# Shaping an antibody interface against a Balneolaceae thioredoxin

The target is a thioredoxin from Balneolaceae, a member of a protein family known for thiol-disulfide exchange. Its site combines helical surfaces with a short loop, mixing hydrophobic and charged side chains.

Target sequence: MNSARYFFLVSIIFWGMMAPGAVQAQETELTGPVTEKQILENDRIYEIYIDRYTPDSVAIDYLMNMKEPVKLMVFLGSWCRESKKYIPRLMKSLREADAKNIHVEYVGVNAQKNSPESFLNMHQIKYIPTVVVLKGDKEIGRIVEEPQQPIELELMEILEGRKN

The binder is an antibody Fv with a heavy chain (HC) and a light chain (LC), each numbered sequentially rather than by an antibody scheme.

Starting sequences: VH: EVQLVQSGAEVKKPGSSVKVSCKASGYTFTKYLMHWVRQAPGQGLEWIGEISPYNGKTKYNQKFKDRATLTVDKSTSTAYMELSSLRSEDTAVYYCARDNFNQDKWGLDVWGQGTLVTVSS VL: DIQMTQSPSSVSASVGDRVTITCKASQSIDDLLAWYQQKPGKSPKLLIYKTFDLASGVPSRFSDSGSGTDFTLTISSLQPEDFATYFCQQFYSTPWTFGGGTKVEIK

Structure prediction before any mutation:
Amino acid sequence: MNSARYFFLVSIIFWGMMAPGAVQAQETELTGPVTEKQILENDRIYEIYIDRYTPDSVAIDYLMNMKEPVKLMVFLGSWCRESKKYIPRLMKSLREADAKNIHVEYVGVNAQKNSPESFLNMHQIKYIPTVVVLKGDKEIGRIVEEPQQPIELELMEILEGRKN
Amino acid sequence: EVQLVQSGAEVKKPGSSVKVSCKASGYTFTKYLMHWVRQAPGQGLEWIGEISPYNGKTKYNQKFKDRATLTVDKSTSTAYMELSSLRSEDTAVYYCARDNFNQDKWGLDVWGQGTLVTVSS
Amino acid sequence: DIQMTQSPSSVSASVGDRVTITCKASQSIDDLLAWYQQKPGKSPKLLIYKTFDLASGVPSRFSDSGSGTDFTLTISSLQPEDFATYFCQQFYSTPWTFGGGTKVEIK
């Protein structure tokens, strides 16, 4: 029963299942805590979007003049189109503002959205990308998936206390 | 209404320079990248470079890096492309075009009417 | 430089025909591609930015597909105003290169 027919059928099934997925470019998935440098080195698209984006000047002026320490927990997927679209805009805005009072931690999330489990559960992350805005240990707001306005303006409104 | 209006046609001798203007109206000039593209007669489109009116940063097609200069004047919402050391193969229609990236789009969504630059002896 | 190869270079078609134009990148450009229409003596007009969004005022008979290296522009039912030259452009790596163009002519 371990004949060439059995191996042949397994090979056919394997080829069929791989063909649709094998065409897509799959570099390394980033899972767990990652640096901005690791994100940019993993996928050129981030620098492409950073280079082309022009941040809102009102938001930049606000971020530039911030006094209070703030932490951003940024959940992104290296596989995720919306992450590649919106997180570079956040990166660009923080660079342009030279936002010294904003500390950013990036967490890569796998395609199944179940790893890293502890980080996802701790912050109740259901959608990618998500930016959690913290003062000390307290969440003061978050930006989930597609912001309804430029992400730097959304961040500014959260920091001003105009958004829940 | 969003518009890009370019300066008029020019006839130039080899070795000289040309400066084409592109006046923007109907939108916030500093919010969008400005590109320059040329089209030789009967040929396709060739990207020359881009400039951010926000901070003046430029990128050039390496082919033109030593001869092309892109600038902006924020006070008049005008972009400029200067091409030096002109040759006959620089005869083309030169376009300015707005990059619509900030509205979550990839492409040059508004084009100027084009400026014919003819280089001949 | 990323080379964008369009085919065919020209196509003769009748009103009502389905027309398909292809654009192939020399390397993966993800989905960072735009399509333009140009009529003689006119500036190019943006038709499609990335593979699933139509520009403002573009008829729904225009669509595209593809990612990576192989892209198509489809006109589902050719109209008289669609006779023009069509270009693709990639936005992955500078220089932001254009395809060589496809001229759609009346048969």
């Amino acid at each position: 029963m371990n004949s060439a027919r059995y191996f042949f059928l397994v090979s056919i099934i394997f080829w069929g299942m791989m063909a649709p997925g094998a065409v897509q470019a799959q570099e390394t998935e980033l899972t767990g805590p990652v640096t901005e440098k690791q994100i940019l080195e993993n996928d050129r698209i981030y620098e492409i979007y950073i280079d082309r984006y022009t941040p809102d000047s009102v938001a930049i002026d606000y971020l530039m003049n911030m006094k209070e320490p703030v932490k951003l927990m940024v959940f992104l997927g290296s596989w995720c189109r919306e992450s590649k679209k919106y997180i570079p805009r956040l990166m660009k805005s923080l660079r342009e503002a030279d936002a010294k009072n904003i500390h950013v931690e990036y967490v890569g999330v796998n395609a199944q959205k179940n790893s890293p489990e502890s980080f996802l559960n701790m912050h109740q992350i259901k959608y990618i990308p998500t930016v959690v805005v913290l003062k000390g240990d307290k969440e003061i707001g978050r930006i989930v998936e597609e912001p309804q306005q430029p992400i730097e303006l959304e961040l500014m409104e959260i920091l001003e206390g105009r958004k829940n | 209404e969003v518009q890009l209006v370019q300066s008029g046609a020019e006839v130039k001798k080899p070795g000289s320079s040309v400066k084409v203007s592109c006046k923007a109206s109907g939108y916030t000039f500093t919010k969008y990248l400005m590109h320059w593209v040329r089209q030789a007669p009967g040929q396709g489109l060739e990207w020359i470079g881009e400039i951010s009116p926000y901070n003046g940063k430029t990128k050039y097609n390496q082919k033109f890096k030593d001869r092309a200069t892109l600038t902006v004047d924020k006070s008049t919402s005008t972009a400029y492309m200067e091409l030096s050391s002109l040759r006959s193969e620089d005869t083309a229609v030169y376009y300015c075009a707005r990059d619509n990236f900030n509205q979550d789009k990839w492409g040059l969504d508004v084009w100027g009417q084009g400026t014919l630059v003819t280089v001949s002896s | 430089d990323i080379q964008m190869t369009q085919s065919p270079s020209s196509v003769s078609a009748s009103v009502g025909d389905r027309v398909t134009i292809t654009c192939k990148a020399s390397q993966s450009i993800d989905d960072l591609l735009a399509w333009y229409q140009q009529k003689p003596g006119k500036s190019p007009k943006l038709l499609i930015y990335k593979t699933f969004d139509l520009a403002s005022g573009v008829p729904s008979r225009f669509s595209d597909s593809g990612s990576g290296t192989d892209f198509t522009l489809t006109i589902s039912s050719l109209q008289p105003e669609d006779f023009a030259t069509y270009f693709c452009q990639q936005f992955y790596s500078t220089p932001w290169t254009f395809g060589g163009g496809t001229k759609v002519e009346i048969k």

On the target, a helix presents Arg44, Ile45, Ile48, Tyr49, Asp51 and Arg52, then gives way to a loop from Tyr53 to Asp56. Helical residues Ser57, Lys85, Arg89 and Glu96 complete the site.

Every structure and binding effect described here is a computed prediction, not a measurement. Each candidate adds several mutations to the incumbent, the best design so far, and is judged against it.

## Around target Arg52 and the adjoining loop

Against the target, HC K31Y + LC F91L is predicted to perform worse than the starting design. LC Phe91 rests against target Arg52, whereas the smaller leucine only grazes target Ile48 in a shifted pose. HC Tyr31 brushes target Thr54, as the lysine does, and also Asp56. Losing an aromatic face beside the arginine may outweigh such light contact.

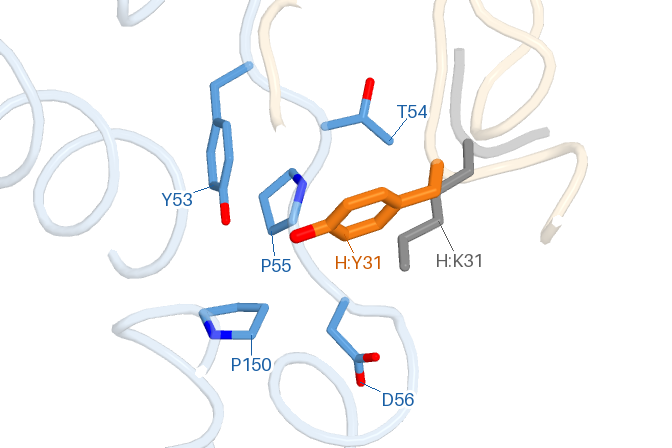
HC K31Y near target Thr54 and Asp56, with the old side chain gray, the new one orange and target residues blue. The close-ups each come from a single predicted structure, whose polar contacts are dashed; the discussion ignores those that don't recur across predictions.

With HC N102W + LC Y92I + LC T94E introduced, predicted affinity falls sharply. In the incumbent, HC Asn102 lies against target Tyr53 and hydrogen-bonds to the Thr54 backbone, LC Tyr92 covers target Arg44 and Ile48, and LC Thr94 has no stable partner. The candidate cannot be placed reliably, so its contacts are unknown. Bulky tryptophan may fit poorly where a small amide meets the backbone.

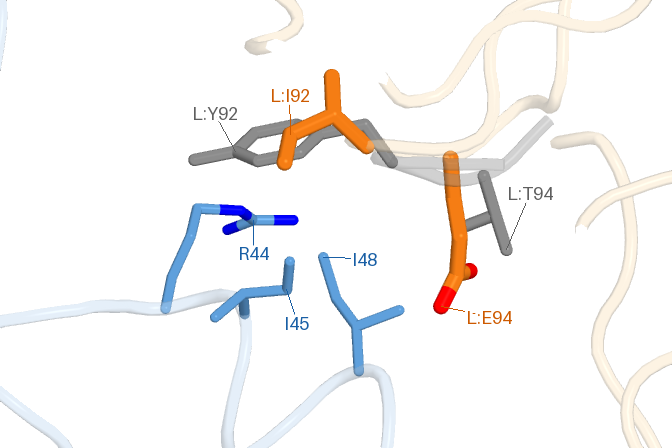
LC Y92I + LC T94E with target Arg44, Ile45 and Ile48.

After HC K31L + LC F91R, the binder is expected to hold the target far more loosely than the incumbent does. No dependable pose emerges. HC Lys31 has little contact to lose, but replacing LC Phe91 would put a positive charge beside target Arg52, making repulsion a plausible cause.

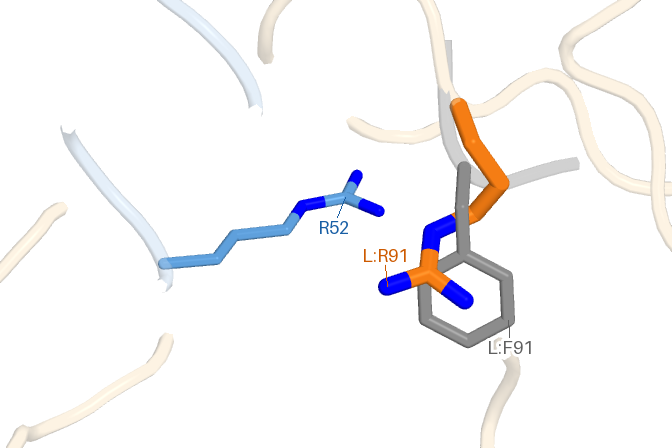
LC F91R with target Arg52.

When HC D99W + HC N102W + LC F52D is introduced, modelled binding is greatly weakened. The mutations remove the salt bridge from HC Asp99 to target Arg52 and the HC Asn102 amide, while LC Phe52 has no steady contact to give up. The new arrangement is uncertain, though two added tryptophans could crowd the interface.

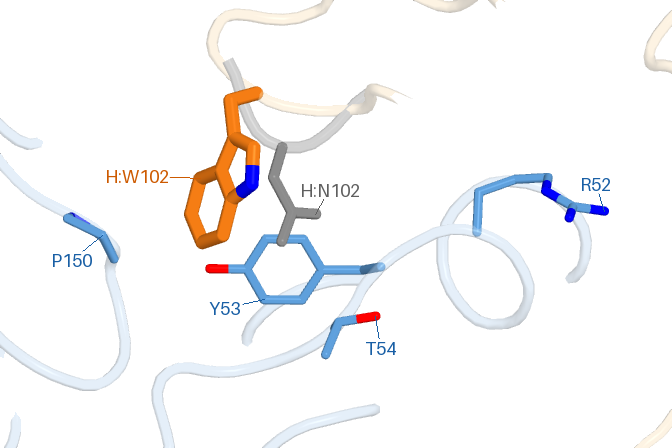
HC N102W with target Arg52, Tyr53 and Thr54.

The HC L33W + LC W96F candidate is predicted to bind better and becomes the incumbent. HC Leu33 simply packs against target Arg52, but tryptophan, with its ring NH, hydrogen-bonds to that residue's backbone. LC Phe96 also settles against the arginine, which LC Trp96 does not, while LC Phe91 loses its packing there. HC Lys57 gains a salt bridge to target Asp51. The gain may reflect a better fit around the helix end, though neither mutation is tested alone.

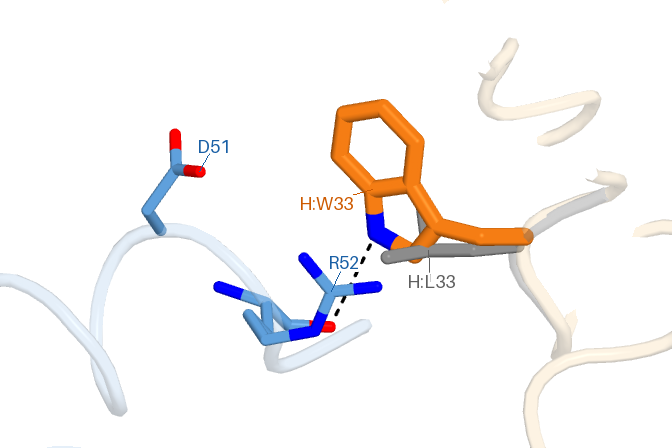
HC L33W beside target Asp51 and Arg52.

## The light chain along the target helix

HC H35T + LC D30S + LC F96L performs worse than the incumbent in the prediction. LC Leu96 scarcely reaches target Arg52, and HC Thr35 loses the histidine's faint contact with it. LC Ser30 removes a negative charge near target Asp43, and LC Lys50 gains a hydrogen bond to target Tyr49, but these apparently cannot repay the thinner packing around the arginine.

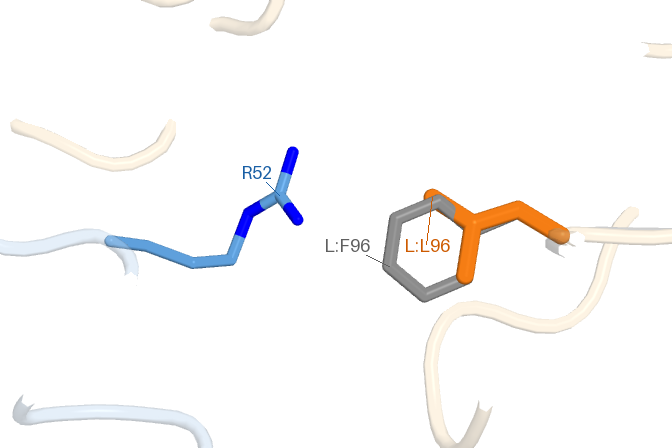
LC F96L beside target Arg52, with the old binder laid onto the new pose.

With LC F52N + LC Y92F + LC S93I, computed affinity falls. LC Phe92 keeps the tyrosine's contacts and adds target Ile45, while LC Ile93 packs against target Arg44, which the serine only brushes. However, LC Phe52 rests on target Arg81 in this incumbent, and asparagine gives that up. That loss or the missing tyrosine hydroxyl could be responsible; the contacts do not settle it.

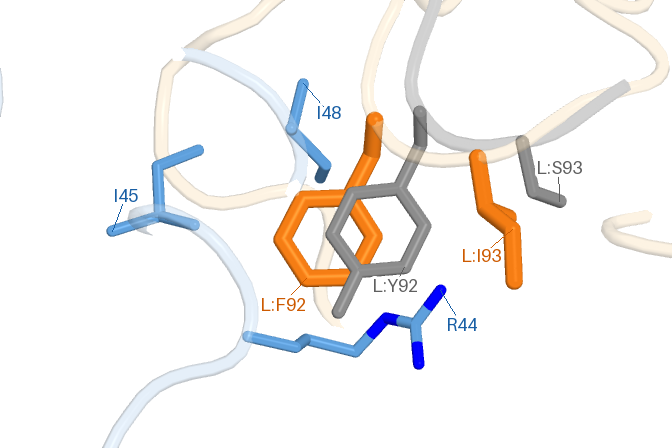
LC Y92F + LC S93I beside target Arg44, Ile45 and Ile48.

After LC Y92K + LC S93L, the modelled grip on the target is looser than the incumbent's. LC Lys92 trades the tyrosine's packing on target Arg44 and Ile48 for a salt bridge to Asp43, and LC Leu93 leans on target Arg44. The pose shifts, separating LC Phe96 from target Arg52 and breaking the hydrogen bond from HC Asn102 to target Thr54. The new charge pair seems a poor exchange for these wider losses.

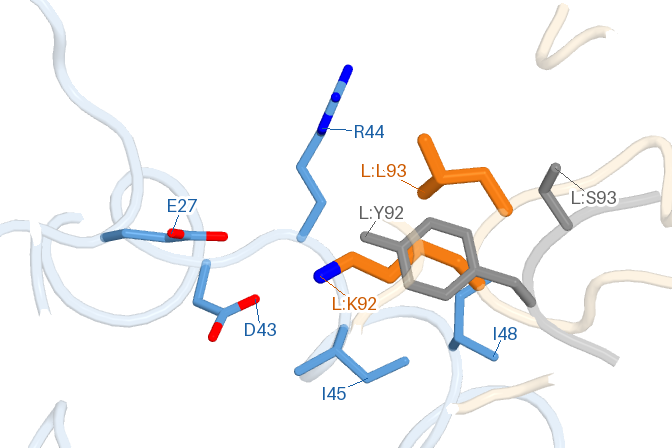
LC Y92K + LC S93L with target Asp43, Arg44 and Ile48.

## The heavy chain along the target loop

When HC K31Y + LC D30I is introduced, predicted binding improves, and both mutations are carried forward. HC Lys31 forms a salt bridge with target Asp56 in the incumbent, and tyrosine replaces it with a hydrogen bond and packing. LC Ile30 removes the like charge near target Asp43 and lightly touches Ile45. Elsewhere, HC Trp106 gains packing on target Ile48, and LC Tyr92 hydrogen-bonds to target Arg44. HC K31Y also appears in the first, losing candidate, a reminder that a combination's result is no verdict on each member.

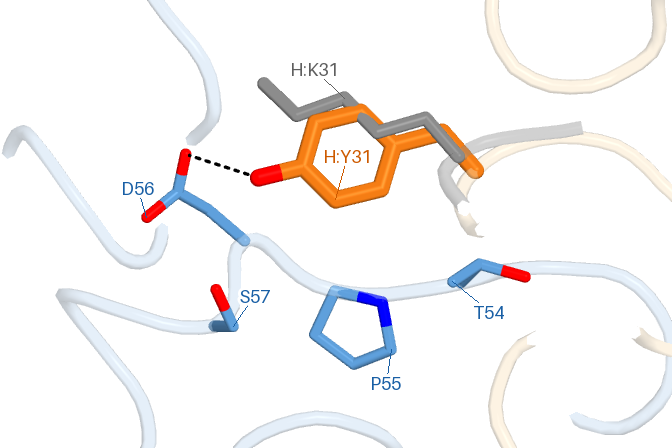
HC K31Y beside target Thr54, Pro55, Asp56 and Ser57.

The HC Y31R + HC W33Y candidate is expected to bind worse. Despite its charge, HC Arg31 does not pair with target Asp56 and only skims Thr54 and Pro150. HC Tyr33 packs against target Arg52 but moves the backbone hydrogen bond to Asp51. Target Arg52 also loses a salt bridge with HC Glu50 and exchanges LC Phe96 for LC Phe91 as a packing partner, so either mutation could contribute.

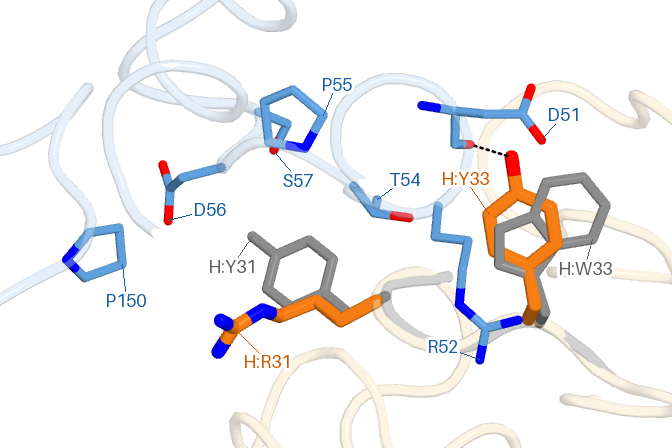
HC Y31R + HC W33Y with target Asp51, Arg52, Thr54 and Asp56.

Against the target, HC S52H + HC Y54R + HC D99I is predicted to outperform the incumbent, and replaces it. HC His52 packs and hydrogen-bonds with target Thr54, where serine has no lasting contact. HC Arg54 leaves the tyrosine's place on that threonine to hydrogen-bond to the target Pro55 backbone and pair with Glu96. These gains apparently outweigh real costs: HC Ile99 gives up the salt bridge to target Arg52, and in the shifted pose HC Phe101 leaves target Tyr49 and Tyr53.

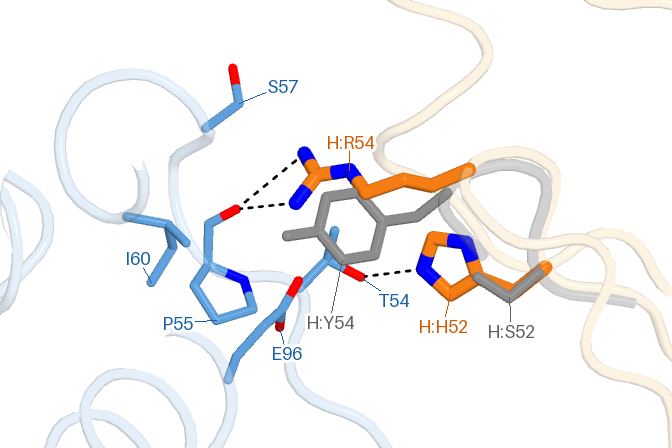
HC S52H + HC Y54R with target Thr54, Pro55 and Glu96.

With HC R54S + HC N102Y + LC Y92L, computed affinity drops steeply. HC Ser54, much shorter than arginine, loses the links to target Pro55 and Glu96. HC Tyr102 still meets target Tyr53 but lacks the asparagine's hydrogen bonds to Thr54 and Arg89. LC Leu92 maintains packing on the helix, yet the pose moves and HC Tyr31 loses its hold. Release of the target loop is a likely explanation.

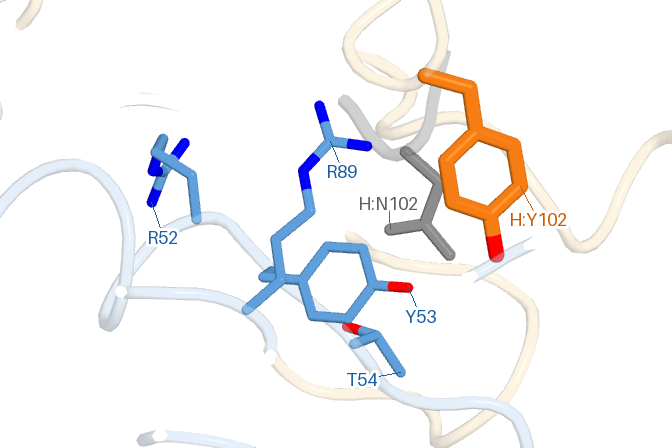
HC N102Y with target Tyr53, Thr54 and Arg89.

After HC N102S + LC L32I, the binder is predicted to hold on far more loosely. LC Ile32 keeps the leucine's contact with target Ile48 and adds Ile45. HC Ser102, however, loses target Tyr53 and Thr54 and merely grazes Arg89 as the pose shifts. Suspicion falls on the serine: being small and polar may not suffice without asparagine's reach.

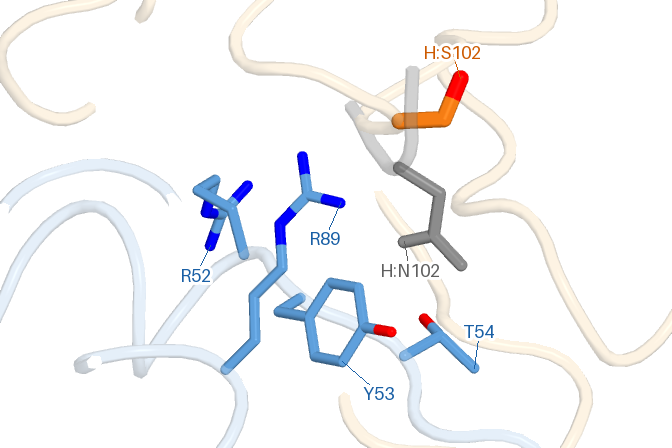
HC N102S with target Tyr53, Thr54 and Arg89.

When HC Y31F + HC R54K + HC F101N enters the incumbent, modelled binding is severely weakened. With no trustworthy pose, only the old contacts offer clues. HC Phe31 lacks the hydroxyl that presumably bonds to the target Ser57 backbone, HC Lys54 may not span target Pro55 and Glu96 as arginine does, and HC Asn101 removes a ring from target Arg52. The incumbent stays.

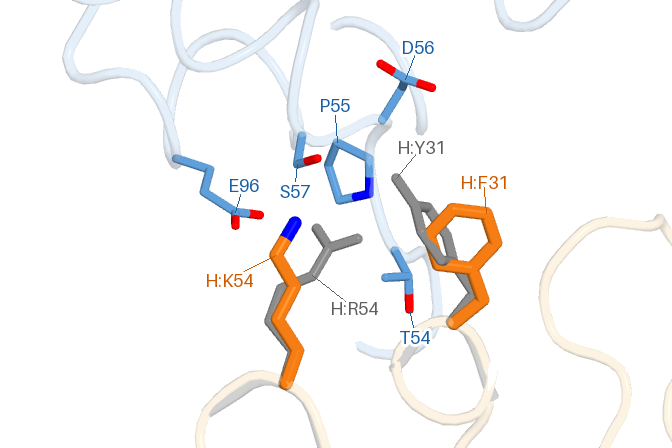
HC Y31F + HC R54K near target Pro55, Ser57 and Glu96, with the candidate laid onto the earlier design's pose.

## The interface as a whole

The best design carries HC K31Y + L33W + S52H + Y54R + D99I and LC D30I + W96F. It is predicted to bind far better than the start, with a confidently modelled interface.

Final sequences: VH: EVQLVQSGAEVKKPGSSVKVSCKASGYTFTYYWMHWVRQAPGQGLEWIGEIHPRNGKTKYNQKFKDRATLTVDKSTSTAYMELSSLRSEDTAVYYCARINFNQDKWGLDVWGQGTLVTVSS VL: DIQMTQSPSSVSASVGDRVTITCKASQSIIDLLAWYQQKPGKSPKLLIYKTFDLASGVPSRFSDSGSGTDFTLTISSLQPEDFATYFCQQFYSTPFTFGGGTKVEIK

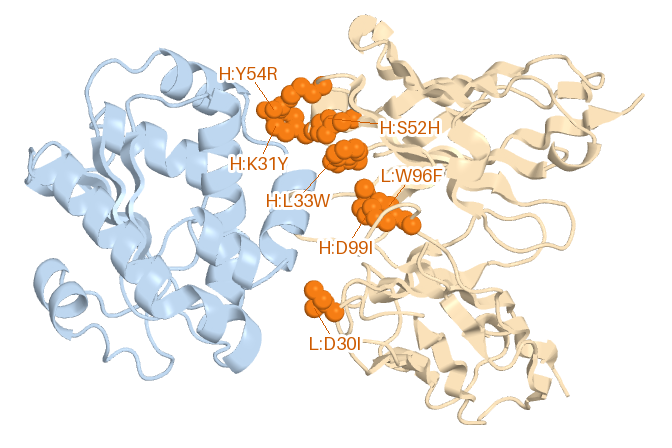
The final complex, with the target pale blue, the binder pale orange and side chains that differ from the start as orange spheres.

Because no mutation is tested alone, preferences at single positions remain inferences. The predictions favor aromatic rings around target Arg52, supplied by HC Trp33, Phe101 and Trp106 and LC Phe96, with HC Glu50 as a countercharge. Next door, HC Lys57 and Lys59 pair with target Asp51. Target Ile45 and Ile48 suit hydrophobic cover from LC Ile30, Leu32 and Tyr92.

Along the target loop, the predictions favor well-placed hydrogen bonds from HC Tyr31, His52 and Asn102, plus a long cation, HC Arg54, that reaches target Glu96. They argue against replacing HC Asn102 or LC Tyr92, since every candidate doing so fares worse. They also discourage swapping the rings near target Arg52 for aliphatic, polar or positively charged side chains.